User: My target is a surface antigen domain-containing protein from Methyloceanibacter sp., possibly just one domain of it, and my binder is a nanobody. Where do they meet?

Target sequence: MAAASEGQQLGLSELKARLDQSDRVAAVQALDLALSELGDGVTLVWQRPERGLVGRIKPVSAFRDDKSRVCRHVVYSLALGAYQRQIEGVACREPNGSWSLG

Starting nanobody: QVQLVESGGGVVQAGGSLRLSCAASGSISSIIRQAWYRQAPGNVRRLVAAIIPDPPPENYEDSVRGRFTISRDNAENTVSLQMNSLKPEDTAIYYCNVRFKDQTNGKPTRSWGQGTQVTVSS

Backbone model:
């Protein structure tokens, strides 16, 4: 009976297939907000309660890449119902002010 | 020109609740994002919560998630922050911030409210 409460882990492609376009827009907007407004180590939680979707975004450090863009290491996770996936990555700020995942 | 009017701040005991409200008026073409920030004495202003009208995801700084709820009134360009289970560390000036498309210049821009004090006594 122990450990029955662990959620299922979806692969990235399975989780992407469950997201609708509004979910993807929300995820991109939340990432932009976290990378633009939060200090390292601070977590943003974003959610669409009607979908049962929760995401967590934590910028963890900053550096400049070889093109002098400001970049941030980021840990982010998505949970949809009982399913969840955590991803680590790097996002860099483009000249137009947007953030791109590297 | 956009004006933001905040209300609902005050003094409350730890464990209590307050509801902040922010009404936006003026020449708004479209709202891009509504948010609450807070600033404690000696600290920088920090994001607390944000909501995007369409789609309407809620975004929270993690220390307030589960205690604070951001919501908007679709008809009145009003954003609210329900604050439950308040702690002394929530003491701050709370600011409404709206990012919107300005009707006069077409550019995304921001407006800030005057701030409303929230004080949580232990």
């Amino acid at each position: 009976m122990a450990a029955a409460s662990e959620g299922q882990q979806l692969g990235l492609s399975e989780l992407k297939a469950r997201l609708d376009q509004s979910d993807r827009v929300a995820a991109v907007q939340a990432l932009d907000l976290a990378l633009s407004e939060l200090g390292d180590g601070v977590t943003l939680v974003w959610q669409r309660p009607e979908r049962g979707l929760v995401g967590r975004i934590k910028p963890v450090s900053a550096f400049r890449d070889d093109k002098s863009r400001v970049c941030r290491h980021v840990v982010y996770s998505l949970a949809l119902g009982a399913y969840q996936r955590q991803i680590e990555g790097v996002a860099c700020r483009e000249p137009n002010g947007s953030w791109s995942l590297g | 020109q956009v004006q933001l009017v905040e209300s609902g701040g005050g003094v409350v005991q730890a464990g209590g609740s307050l509801r902040l409200s922010c009404a936006a008026s003026g020449s708004i073409s479209s709202i891009i994002r509504q948010a609450w920030y807070r600033q404690a004495p000696g600290n920088v202003r920090r994001l607390v919560a944000a909501i995007i009208p369409d789609p309407p995801p809620e975004n929270y700084e993690d220390s307030v998630r589960g205690r604070f709820t951001i919501s908007r009134d679709n008809a009145e360009n009003t954003v609210s922050l329900q604050m439950n289970s308040l702690k002394p560390e929530d003491t701050a000036i709370y600011y409404c911030n709206v990012r919107f498309k300005d009707q006069t210049n077409g550019k995304p821009t921001r407006s800030w409210g005057q701030g409303t004090q929230v004080t949580v006594s232990s």

Model: The target's site combines a helix, running through Ala26, Gln29, Leu33 and Glu37, with a strand from Leu44 to Arg48. The nanobody's CDR2 loop and adjoining framework lie against the helix and pair with the strand through backbone hydrogen bonds. Numbering runs sequentially along each chain and follows no antibody scheme. All structures and changes in binding here are predictions, not measurements.

User: What does the substitution p.Glu58Asp do in the binder's CDR2?

Model: Computed binding goes down, so the starting design remains the running best. Glu58 hydrogen bonds to the target's Gln47 through both backbone and side chain. Aspartate keeps only the backbone bond, probably because it is a carbon shorter and cannot reach as far.

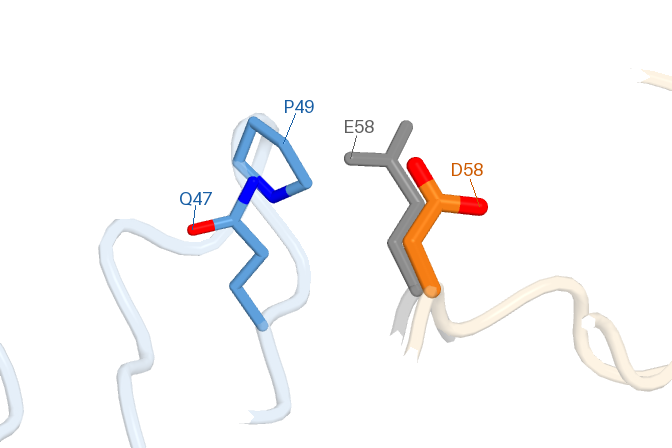
The substitution p.Glu58Asp beside target Gln47 and Pro49, with the old side chain gray, the new one orange and target residues blue. Throughout, dashed lines are the polar contacts of just the one model drawn; the text counts only contacts that most of the models share.

User: And serine there, p.Glu58Ser?

Model: Computed binding goes down sharply. This design has no reliably predicted placement, so what becomes of the bonds to target Gln47 is unknown. One possibility is that a small, flexible residue leaves this stretch too loose to pair with the strand.

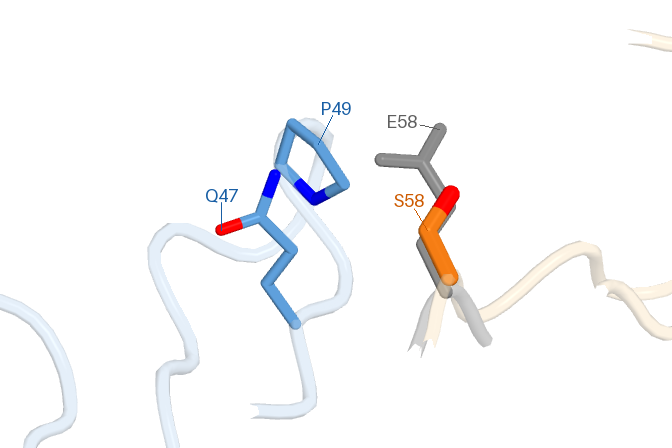
The binder's p.Glu58Ser, shown with target Gln47 and Pro49.

User: What about p.Asn59Trp, one position along?

Model: It sends computed binding far down. Asn59 nestles between the target's helix and strand, against Leu33, Leu44 and Trp46. With tryptophan, no dependable arrangement of the complex emerges, which suggests that its double ring is too large for the space.

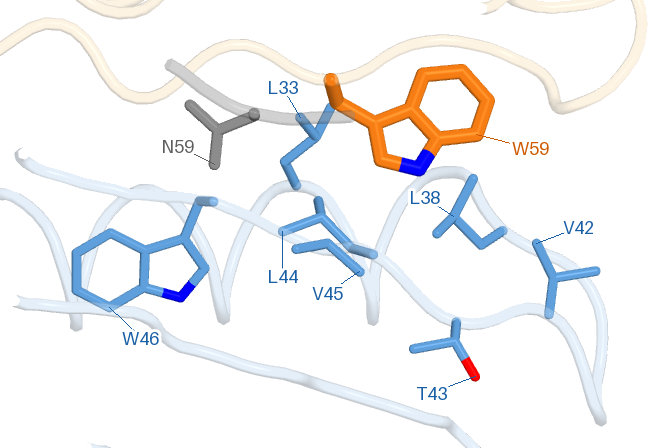
The substitution p.Asn59Trp among target residues including Leu33, Leu44 and Trp46.

User: How does p.Arg33Tyr in CDR1 fare?

Model: Computed binding goes down. Tyrosine rests on target Leu33, as arginine does, and adds a hydrogen bond to target Glu37. Meanwhile the binder's Glu58 loses its side-chain bond to target Gln47, so the local gain may come at a cost to the wider fit.

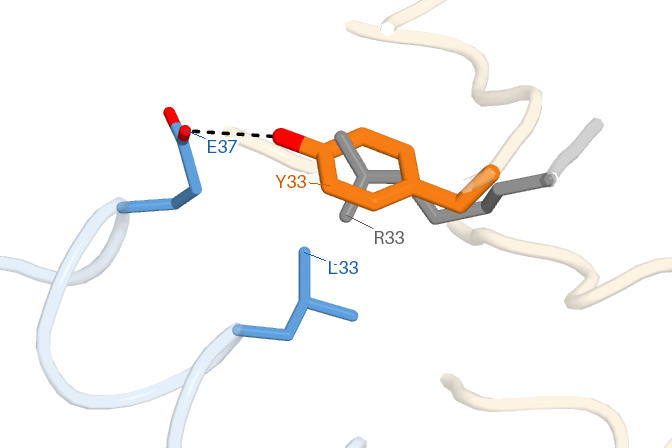
A close-up of p.Arg33Tyr with target Leu33 and Glu37.

User: Back at position 58, what happens with p.Glu58Pro?

Model: Computed binding goes up, and this design becomes the running best. The contacts do not explain it: glutamate's hydrogen bonds to target Gln47 are gone, and proline only grazes target Val45 and Trp46. Proline's ring restricts the backbone, so it may hold the loop in a useful shape that glutamate, aspartate and serine do not enforce.

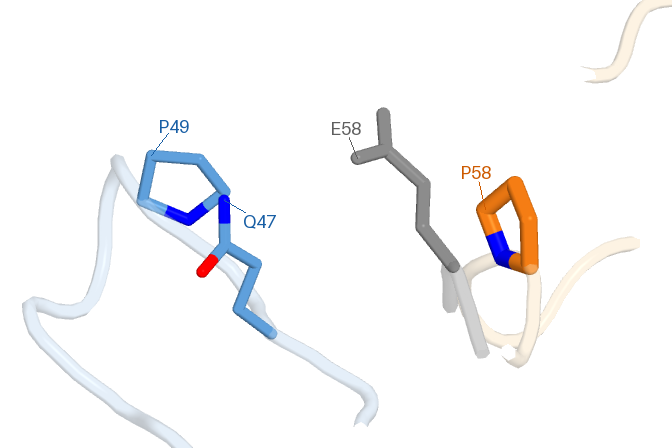
The substitution p.Glu58Pro near target Gln47 and Pro49.

User: With Pro58 carried forward, what does p.Pro56Leu do?

Model: Computed binding goes down steeply. In the running best, Pro56 sits against Ala26 on the target's helix, whereas the leucine design cannot be placed with any certainty. Leucine adds both bulk and backbone freedom, and either could disturb this proline-rich loop.

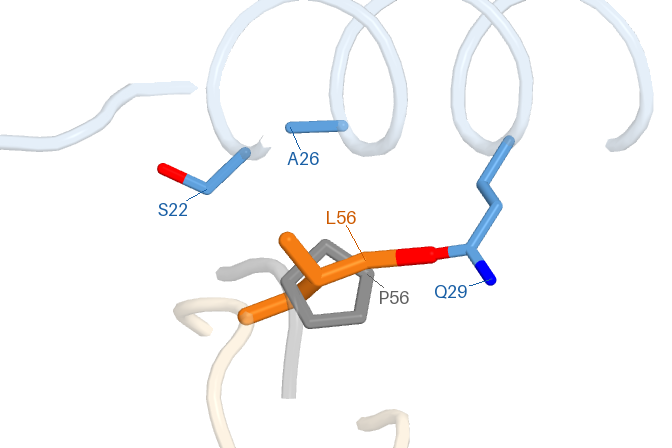
The binder's p.Pro56Leu alongside target Ser22, Ala26 and Gln29.

User: And p.Ala50Asn, earlier in CDR2?

Model: Here too computed binding goes a long way down. Ala50 only brushes target Leu33, yet asparagine leaves the binding arrangement unresolved. A larger, polar group may be hard to accommodate beside that leucine, so a light contact need not mean spare room.

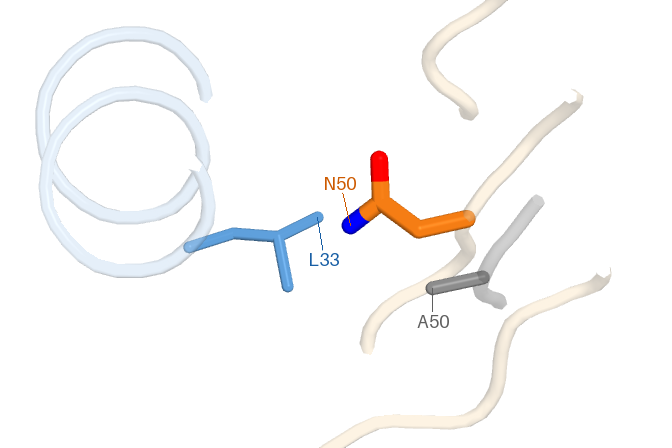
The substitution p.Ala50Asn next to target Leu33.

User: What comes of p.Arg33Ser?

Model: Computed binding goes down. Arg33 leans on target Leu33, while serine makes no lasting contact with the target. Arginine's long side chain can serve as a packing surface, and serine is probably too short to supply one.

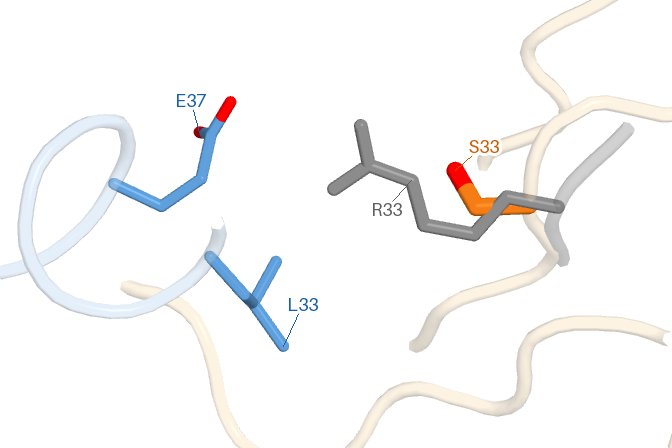
A view of p.Arg33Ser with target Leu33 and Glu37.

User: How about p.Asn59Asp?

Model: Computed binding goes down by a wide margin. In the running best, Asn59 touches target Ala30, Leu33 and Leu44, but the aspartate design yields no trustworthy complex. The side chains are nearly the same shape, so the likely cost is burying a negative charge among nonpolar neighbours.

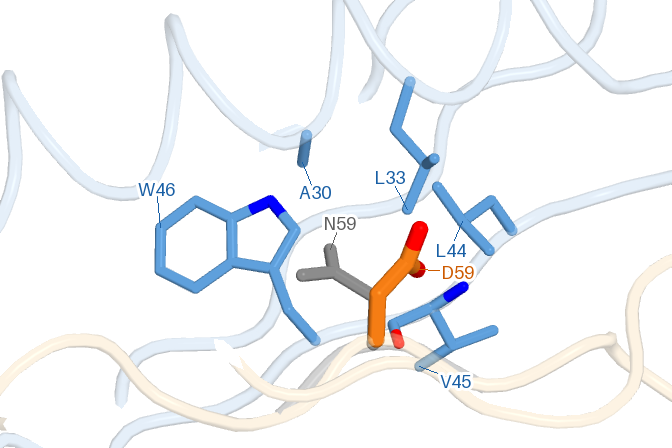
The p.Asn59Asp variant laid onto the earlier design's pose, with target residues including Ala30, Leu33 and Leu44.

User: What does p.Asn59Tyr do?

Model: It takes computed binding down. The nanobody adopts a different pose, in which tyrosine keeps target Leu44 but exchanges Ala30 and Leu33 for Leu38 and Val42. The ring plausibly cannot fit where asparagine sits.

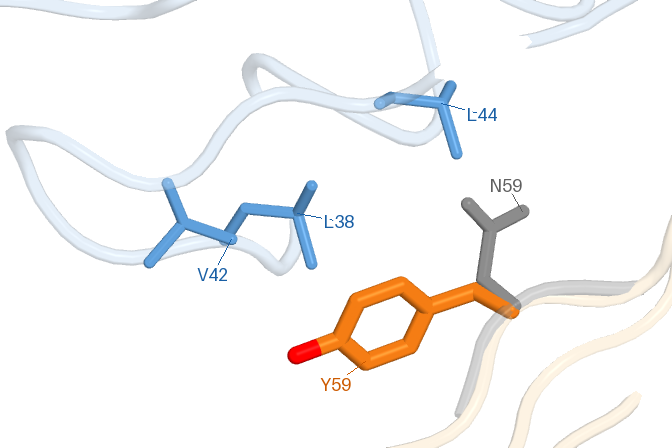
The substitution p.Asn59Tyr with target Leu38, Val42 and Leu44, the old binder laid onto the new pose.

User: And p.Asn59Ile?

Model: Computed binding goes down again. Isoleucine meets the same target residues as asparagine, Ala30, Leu33 and Leu44, so the contacts offer no explanation. Taken together, the substitutions here suggest that the space suits a compact, neutral side chain of asparagine's shape, and that being hydrophobic is not enough.

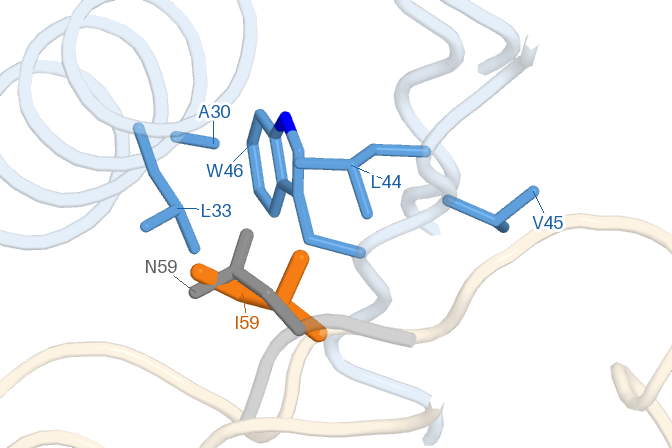
The binder's p.Asn59Ile amid target residues including Ala30, Leu33 and Leu44.

User: Moving to position 57, what is the effect of p.Pro57Phe?

Model: Computed binding goes down. Pro57 spans the site, touching Ala26 on the target's helix and Trp46, Gln47 and Arg48 on its strand. Phenylalanine retains only Ala26, perhaps because its ring is too bulky to settle between helix and strand.

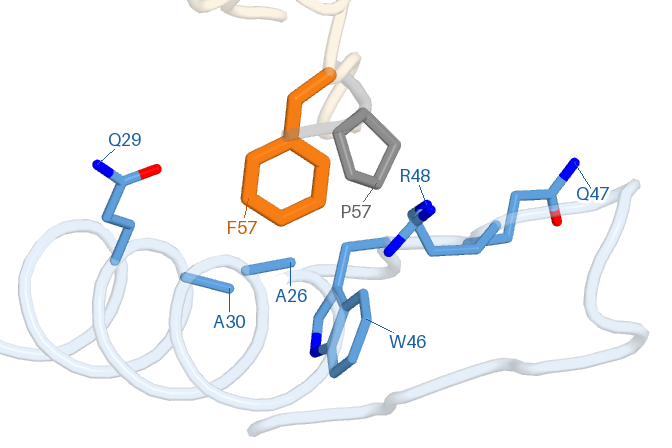
A close-up of p.Pro57Phe with target residues including Ala26, Trp46, Gln47 and Arg48.

User: What about p.Pro57Leu?

Model: With leucine, computed binding goes down heavily. It keeps target Ala26 and Arg48 but loses Trp46 and Gln47. Bulk may again be the trouble, although the contacts do not show why leucine fares worse than phenylalanine.

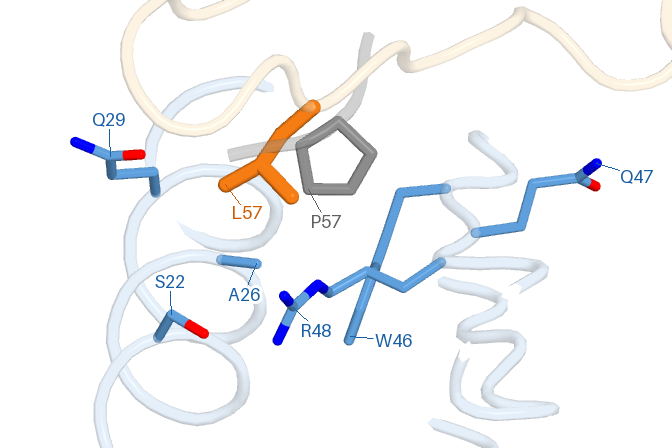
The substitution p.Pro57Leu with nearby target residues including Ala26, Trp46 and Arg48.

User: And p.Pro57Thr?

Model: Computed binding goes up, making this design the running best. Threonine itself keeps only target Ala26, but contacts appear elsewhere: binder Arg33 forms a salt bridge with target Asp32, Pro58 makes a backbone hydrogen bond with target Gln47, and Asn59 meets target Trp46. Threonine is smaller than leucine or phenylalanine and favors an extended backbone, which may let its neighbours settle along the strand.

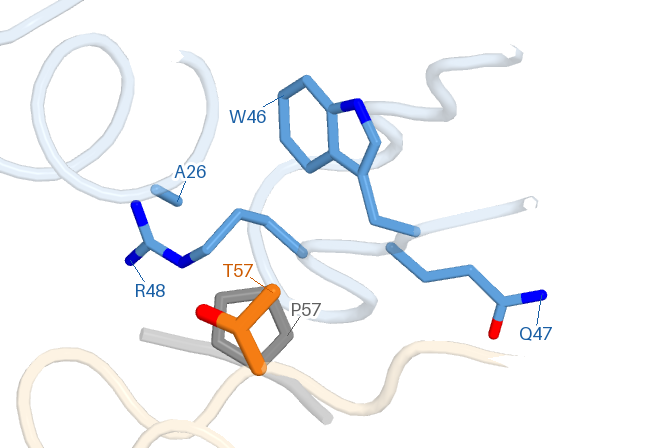
The binder's p.Pro57Thr beside target Ala26, Trp46, Gln47 and Arg48.

User: On the design with Thr57 and Pro58, what does p.Arg110Leu in CDR3 do?

Model: Computed binding stays about level, and the running best keeps arginine. The salt bridge from Arg110 to target Glu37 disappears, leucine finds no stable partner, and binder Arg33 loses its bridge to target Asp32. These charge pairs seem to add little overall, as often happens where water competes for the charged groups.

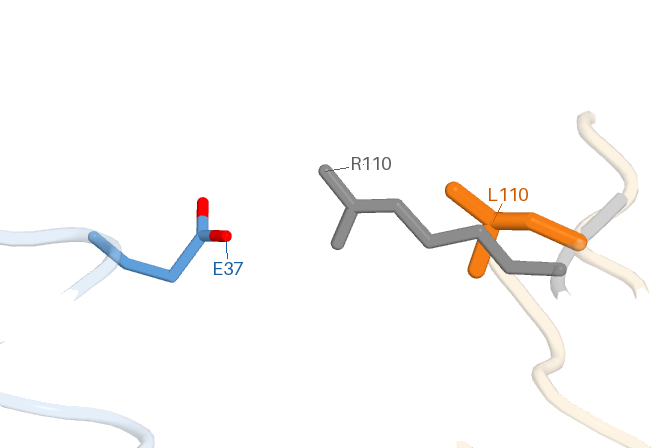
The substitution p.Arg110Leu shown with target Glu37.

User: How does p.Ile52Phe in CDR2 fare?

Model: Computed binding goes up, and this design takes over as the running best. Ile52 lies against target Gln29, and phenylalanine extends that contact to Leu33. The binder's Asp54 also gains a backbone hydrogen bond to target Gln29, and its Pro55 picks up target Val25 and Ala26. Binder Arg33 loses its bridge to target Asp32, and binder Leu47 its contact with target Glu37. Broader coverage of the helix appears to outweigh those losses.

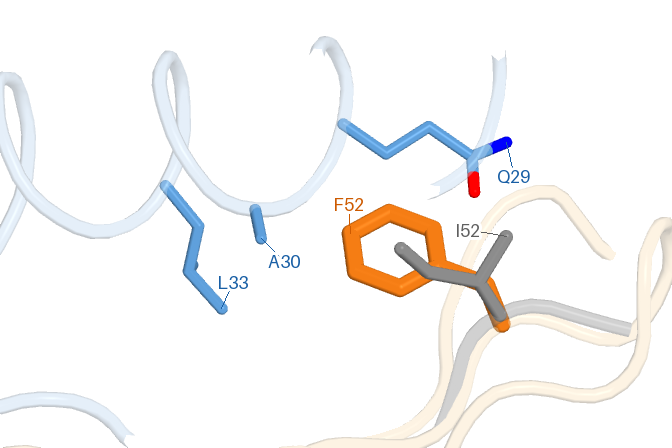
A view of p.Ile52Phe with target Gln29, Ala30 and Leu33.

User: With Phe52 also in place, what about p.Gln34Met in CDR1?

Model: Computed binding is essentially unchanged, so the substitution is not carried forward. Neither glutamine nor methionine stays in contact with the target, which probably explains the indifference.

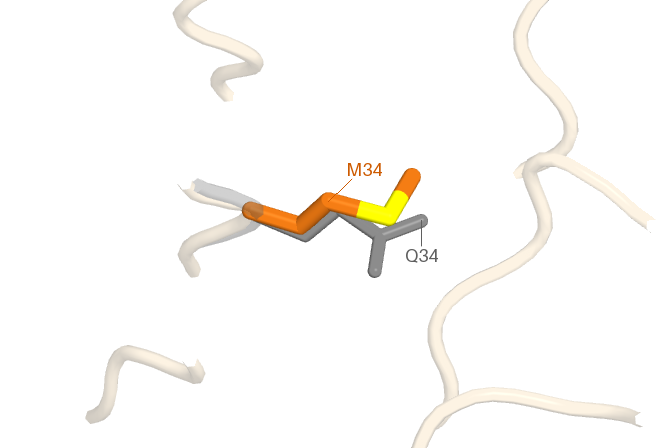
The substitution p.Gln34Met, with no target residue close enough to be drawn.

User: Which design is best overall?

Model: The one combining p.Ile52Phe, p.Pro57Thr and p.Glu58Pro, all in CDR2. Its computed binding is far above that of the starting design, and its interface is predicted with confidence.

Final sequence: QVQLVESGGGVVQAGGSLRLSCAASGSISSIIRQAWYRQAPGNVRRLVAAIFPDPPTPNYEDSVRGRFTISRDNAENTVSLQMNSLKPEDTAIYYCNVRFKDQTNGKPTRSWGQGTQVTVSS

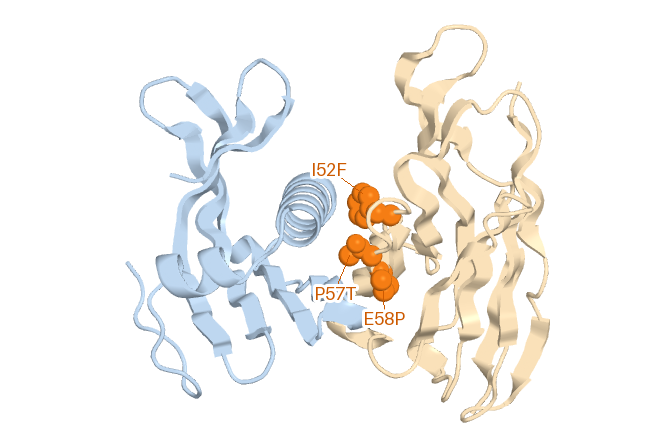
The whole final complex, with the target pale blue, the binder pale orange and the side chains that differ from the start as orange spheres.

User: So what does this target want from a binder?

Model: The predictions favor a binder that pairs with the strand while covering the helix. Binder Pro58, Tyr60 and Asp62 make backbone hydrogen bonds with target Gln47, Val45 and Thr43, respectively. In the framework, Leu47 covers target Leu33 and Leu38, Tyr37 hydrogen bonds to target Glu37, and Asp62 forms a salt bridge with target Arg56, though no substitution tests these positions.

In CDR2, the predictions favor an aromatic ring at 52 over target Gln29 and Leu33, a compact threonine at 57, a rigid proline at 58 and a neutral asparagine at 59. They also favor keeping the binder's small Ala50, its Pro56 and its long Arg33, while the salt bridge from Arg110 looks dispensable.

They argue against bulky side chains at binder positions 56, 57 and 59, a negative charge at 59, asparagine at 50, serine or aspartate at 58, and serine or tyrosine at 33. Where the loop fits between the target's helix and strand, shape appears to matter more than added hydrophobic bulk.